Scientist: The target is an HTH arsR-type domain-containing protein from Actinomycetes: MGHGIDTADSATTRERLEAVGTADVAATLQALATPSRLRILAHLQEGPCSVGDLAEAVGMETSACSHQLRLLRNLGLVSGERHGRSIVYALYDNHVAELLDQALHHVEHLRLGLRDTPAAVAEDAPAGP

The starting antibody Fv, numbered sequentially along each chain, is: VH: EVQLVQSGAEVKKPGASVKVSCKASGYTFTLAAIHWVRQAPGQGLEWIGGISPFLREAVYRRKFQGRVTMTADTSTSTVYMELSSLRSEDTAVYYCARENMEAPFDVWGQGTLVTVSS VL: DVQVTQSPSSLSASVGDRVTITCRSSQSFLDSNSDSDLSWYLHKPGKAPQLLIYEISKRASGVPDRFSGSGSGTDFTLTISSLQPEDFATYYCMQKYFDDITFGQGTKVEIK

Co-folded model of the target and the binder:
């Protein structure tokens, strides 16, 4: 094995990012960075939804919601399927749900940051996540 | 400045193929789909298909299914449309257009004339 | 297949006239969670098409406020409130229904 252990097989996060494509990862995160798109994705985490019902739930015009869903689909964040005359949208996969959950947990953690120390976690860790 | 710059005019014989390029600049290439639209002489605009550079997935109008292939090269920010088994009615100006996050087809390429003649 | 029909196919008008172009879709926007949108384009010979209106009534960036869009259901209208010399062109509506994109046949606006 080489000195200074610079192996591609134990790739760092930076190396993985470069291999996957930094611009593509950035585009994915940028798509999440809008309150309206976050509300759309959060609602779809509760289950698949037609564009009209989704628009009503998040307080958008149907055409505007439709446009957002097409953009989210283009970035692999949602999927759409034709069911008769309706189009039904869902989160693309569980990774999207996990991204949303981690973003929420991070913001929640910052609100409680001084209470979530290693010692507090060991003694009084919540039963759930 | 957002721009779509297409390859130059082509003259082809019936039965050949043509590959038209569309190079994007001035925005994050993977954030928008690229569509292809043509106009034959004396005709209106006709949608051919579109591609997501991020997903590398294309949707084609049924009329063109089996004769058209769209590809994207993220390293050069370029989309290609290849149309095969060319016929005289494929003579047209071919445009690429961007589907922006906010607005559809907000930026268009300059057009590429493809002439199919014997 | 969704069909989109424009009316009229052509019209003659003078500078300063109010011009109205209609677009009719075979599929109602009211009846479906069908993921539909309607937009309007201007096209001059030798130039690329130009987006005017999207989401039925929103003006694209840089489009003068003499252009307006309206409509619902199956019937949509582009209005030019006071025609200018640069507005003589062919106008297209475009419907997007999920993955399906369809242009109207066009309306040519000519000098009278």

Colleague: All structures and effects on binding here are computed, so treat them as plausible guesses rather than measurements.

Scientist: What happens with VL Phe98→Gly, in CDR-L3?

Colleague: It is predicted to bind far more weakly than the starting design, which remains our baseline. The phenylalanine lies against target Arg73, Gly80, Ile87 and Tyr89, and its backbone hydrogen-bonds to target Arg70. With glycine, no reliable binding arrangement emerges, presumably because there is no side chain to cover that patch.

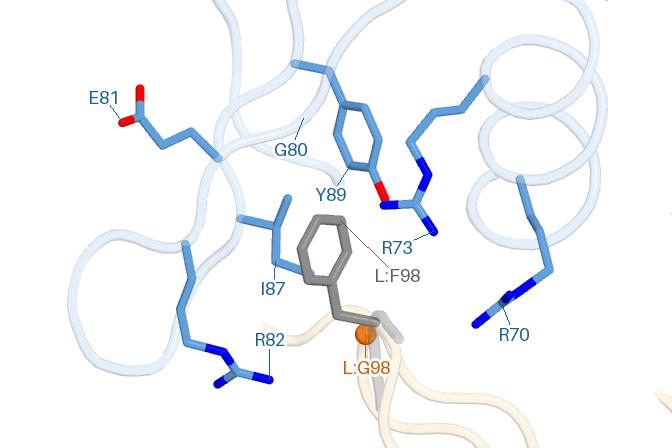
VL Phe98→Gly, with the old side chain gray, the new residue orange, and target residues including Arg73, Ile87 and Tyr89 blue. Throughout, dashed lines are the polar contacts of just the one model drawn; the description keeps to bonds found in a majority of the models.

Scientist: And VL Ser32→Lys, in CDR-L1?

Colleague: That scores about level with the baseline and is not kept. Serine has no stable contact, while lysine touches target Gly52 and forms backbone hydrogen bonds with it and target Ser50. The extra contacts bring no evident advantage.

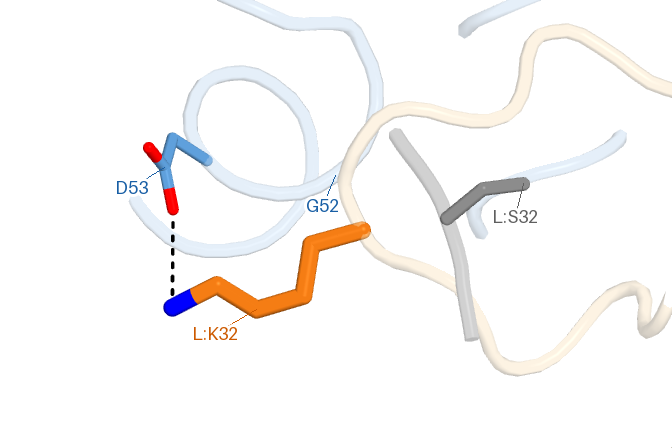
VL Ser32→Lys near target Gly52 and Asp53, with the old binder overlaid on the new pose.

Scientist: How does VL Gln27→Leu fare in the same loop?

Colleague: The prediction is essentially unchanged, so glutamine stays. Either residue only grazes target Arg85, which suggests a peripheral position. VL Tyr97 picks up a contact with target Ile87, to no apparent effect.

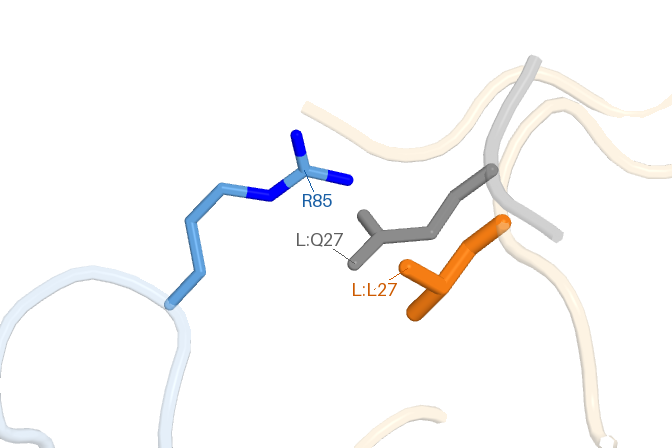
VL Gln27→Leu, shown with target Arg85.

Scientist: What about VH Leu55→Met, in CDR-H2?

Colleague: It roughly ties, and the baseline stands. Leucine rests against target Asn74, whereas methionine reaches target Gly76 and Tyr92. One hydrophobic side chain seems to replace another in an even trade of contacts.

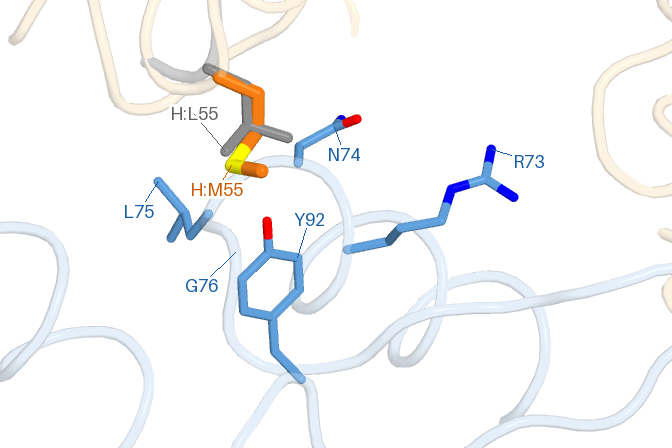
VH Leu55→Met beside target Asn74, Gly76 and Tyr92.

Scientist: What does VH Met101→Phe do in CDR-H3?

Colleague: This mutant is predicted to bind more tightly and becomes the baseline. Methionine touches target Leu71 and makes a backbone hydrogen bond to target His67. Phenylalanine gives up that bond but lies against both residues. Its broad, rigid ring may cover this part of the helix better than a flexible chain does.

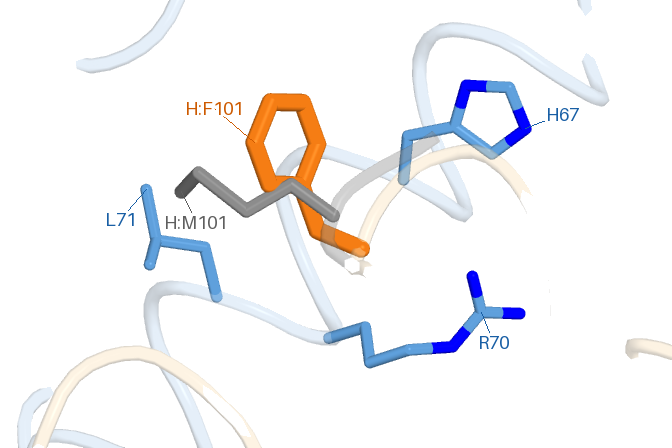
VH Met101→Phe near target His67, Arg70 and Leu71, with the old binder overlaid on the new pose.

Scientist: From there, how does VL Phe98→Asp compare?

Colleague: It comes out behind in the prediction, so phenylalanine stays. Aspartate still touches target Ile87, and it adds a salt bridge to target Arg82 and a backbone hydrogen bond to target Arg70. However, the ring's contacts with target Arg73, Gly80 and Tyr89 disappear. The binder also shifts, gaining contacts at VH Leu31 and Ser52 while VH Glu102 and VL Glu55 lose interactions with target His67. A small charged group apparently cannot replace a broad nonpolar surface here, even when it finds a partner.

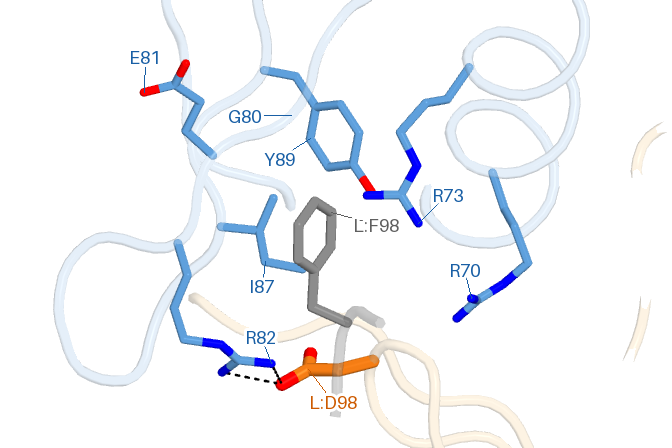
VL Phe98→Asp among target Arg70, Arg73, Arg82, Ile87 and Tyr89.

Scientist: And VL Lys96→Tyr, also in CDR-L3?

Colleague: The calculation favors it, and it joins the baseline. Lysine sits near the like-charged target Arg70 in the starting design and has no stable contact just before this mutation. Tyrosine settles against that arginine, and a neutral aromatic ring is probably a better neighbor for it than another positive charge. The binder moves too, which may contribute: VH Leu31, Ser52 and Glu99 meet target Ala27, Asn74 and Leu71 respectively, while VL Asn33 leaves target Ser50 and VH Glu102 loses its packing against target His67.

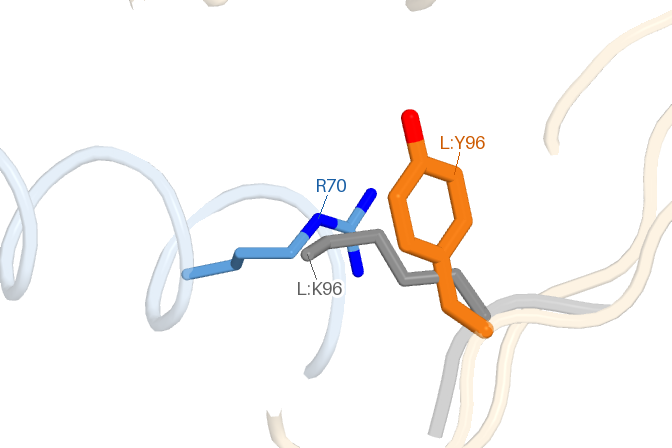
VL Lys96→Tyr beside target Arg70, with the old binder overlaid on the new pose.

Scientist: What is the outcome of VH Phe101→Arg?

Colleague: It scores far below the baseline and is dropped. By now the phenylalanine nestles among target Ala31, Arg37, Leu71, Leu72 and Leu75, with a backbone hydrogen bond to target Gln68. Arginine instead touches and hydrogen-bonds to target Gln30, bringing its charge close to target Arg37. VH Asn100 also loses its backbone bond to target His67. Charge repulsion beside a largely hydrophobic pocket is a likely cause.

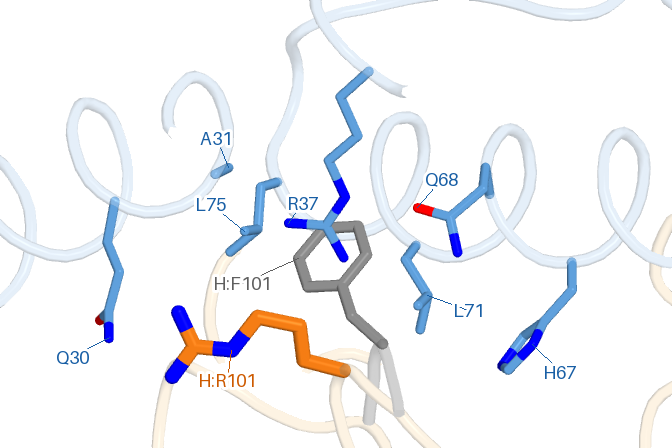
VH Phe101→Arg with target Gln30, Ala31, Arg37, Leu71 and Leu75.

Scientist: And VH Phe101→Leu?

Colleague: That is predicted to bind about as well as the baseline, which keeps phenylalanine. Leucine trades the pocket contacts for one with target Gln30, and VH Asn100 again loses its bond. New hydrogen bonds from VH Glu99 to target Asn74 and from the VH Glu102 backbone to target His67 may compensate. Since leucine leaves the pocket at no clear cost, arginine's penalty probably owes more to its charge than to the missing ring.

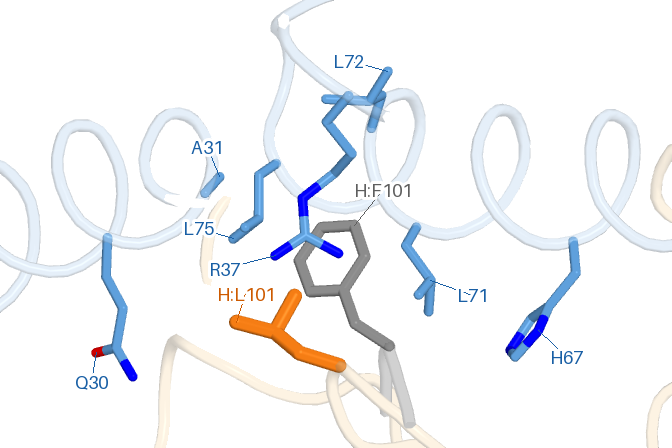
VH Phe101→Leu with target Gln30, Ala31, Leu71, Leu72 and Leu75.

Scientist: Staying in CDR-H3, what about VH Glu99→Tyr?

Colleague: It is strongly disfavored by the calculation, so glutamate stays. Glutamate forms a salt bridge with target Arg70 and touches target Leu71. Tyrosine contacts both, plus target His67, but cannot pair charges, and VL Asp37 loses its own salt bridge to that arginine. The added packing seems a poor exchange for those acidic partners.

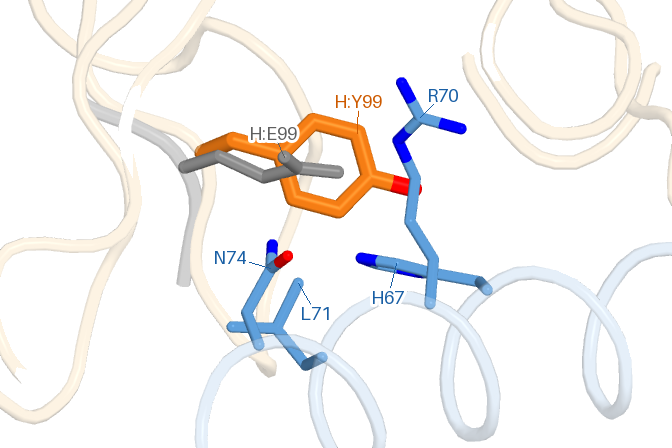
VH Glu99→Tyr beside target His67, Arg70, Leu71 and Asn74.

Scientist: How does VL Asp37→Gln, in CDR-L1, turn out?

Colleague: The mutant is predicted to bind more weakly and is set aside. Aspartate touches target Ser63 and pairs with target Arg70, while the neutral glutamine lies against target Ser66 and His67 instead. Among other rearrangements, VL Asp99 gains a salt bridge to target Arg73. This suggests that a charge pair elsewhere does not make up for the one at target Arg70.

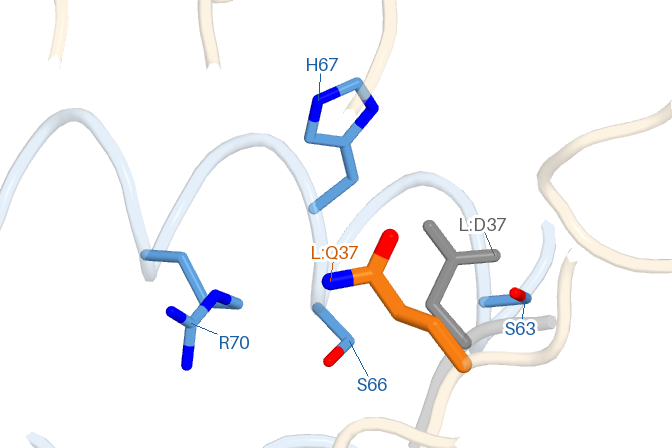
VL Asp37→Gln near target Ser63, Ser66, His67 and Arg70.

Scientist: What of VH Leu31→His, in CDR-H1?

Colleague: It scores below the baseline, so leucine is retained. Both residues touch target Ala27, and the only loss is a backbone hydrogen bond elsewhere, between VL Phe98 and target Arg73. The more polar histidine may suit alanine's methyl group less well, but the contacts do not clearly explain the drop.

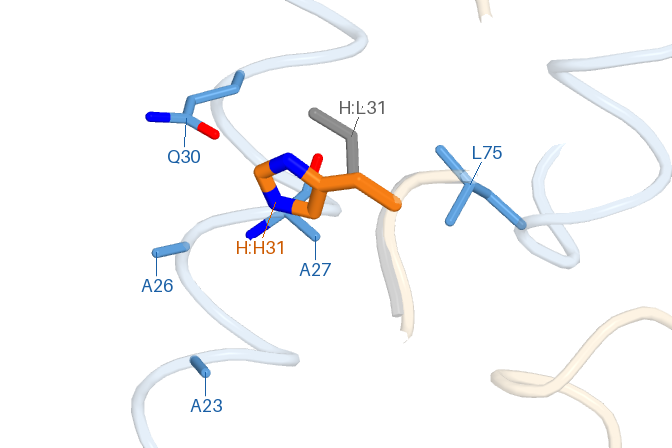
VH Leu31→His near target Ala27, Gln30 and Leu75.

Scientist: And VH Asn100→Thr, in CDR-H3?

Colleague: It comes out ahead in the prediction and is carried into the baseline. Both residues make the same backbone hydrogen bond to target His67, but the neighboring VH Phe101 now also presses against target Gln68. Threonine's branched side chain restricts the backbone, so it may help indirectly by shaping the loop.

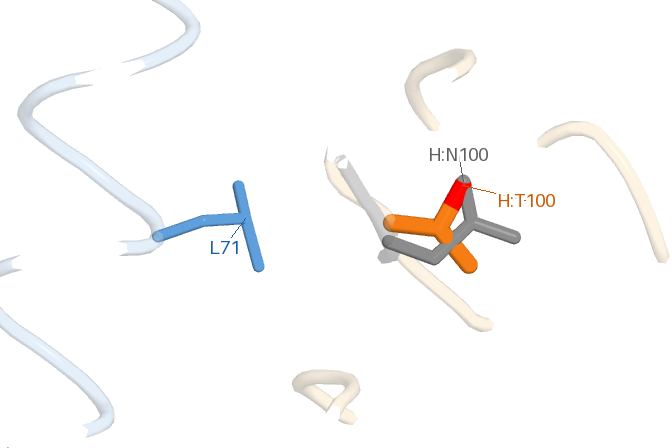
VH Asn100→Thr, shown with target Leu71.

Scientist: What happens with VL Ser32→His, in CDR-L1?

Colleague: The calculation has no real preference, so serine stays. In this baseline, serine already shares a backbone-to-backbone hydrogen bond with target Gly52, and histidine keeps it. As with lysine earlier, the side chain seems to matter little.

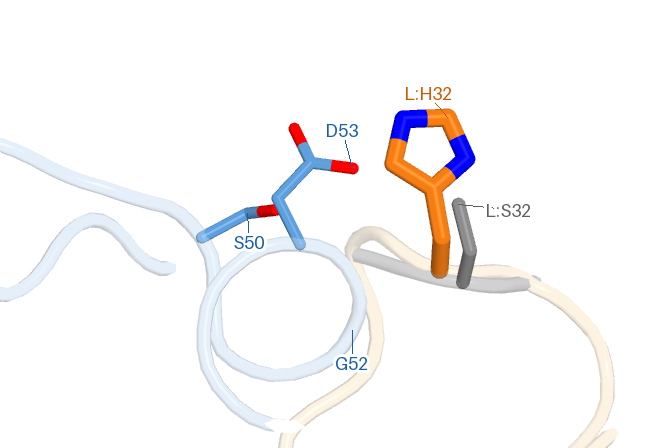
VL Ser32→His near target Ser50, Gly52 and Asp53.

Scientist: Which design is best overall?

Colleague: The one combining VH Asn100→Thr, VH Met101→Phe and VL Lys96→Tyr. It has a confidently modelled interface and is predicted to bind far more tightly than the start. Its sequence is: VH: EVQLVQSGAEVKKPGASVKVSCKASGYTFTLAAIHWVRQAPGQGLEWIGGISPFLREAVYRRKFQGRVTMTADTSTSTVYMELSSLRSEDTAVYYCARETFEAPFDVWGQGTLVTVSS VL: DVQVTQSPSSLSASVGDRVTITCRSSQSFLDSNSDSDLSWYLHKPGKAPQLLIYEISKRASGVPDRFSGSGSGTDFTLTISSLQPEDFATYYCMQYYFDDITFGQGTKVEIK

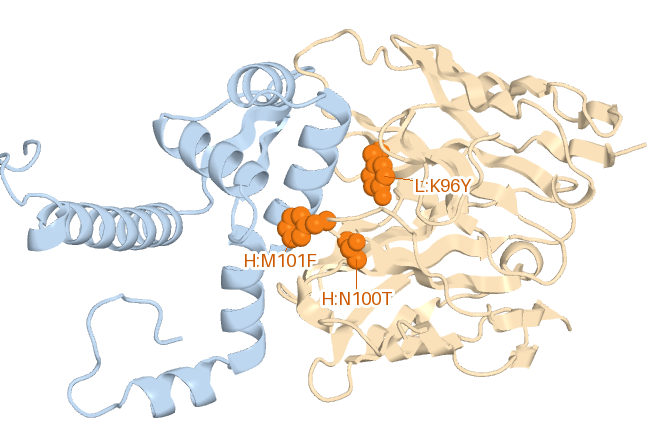
The whole final complex, with the target pale blue, the binder pale orange, and side chains that differ from the start as orange spheres.

Scientist: So what does this target want from a binder?

Colleague: The predictions favor surrounding target Arg70 with acidic side chains at VH 99 and VL 37 and a tyrosine at VL 96. They also favor phenylalanine at VL 98, against target Arg73, Gly80, Ile87 and Tyr89. VH 101, by the target's leucine-rich pocket, does best with a hydrophobic residue, either phenylalanine or leucine. Threonine is preferred to asparagine at VH 100, and leucine to histidine at VH 31. Around this core, VH Thr30 and Ser52 and VL Asn33, Asp35, Glu55 and Tyr97 supply modelled hydrogen bonds, though no mutant tests their importance.

VL 27, VL 32 and VH 55 tolerate the substitutions considered, without gain. The predictions argue against replacing the VL 98 ring with a tiny or acidic residue, placing positive charge near target Arg37, or removing either acidic partner of target Arg70, even when the mutant makes new contacts in return.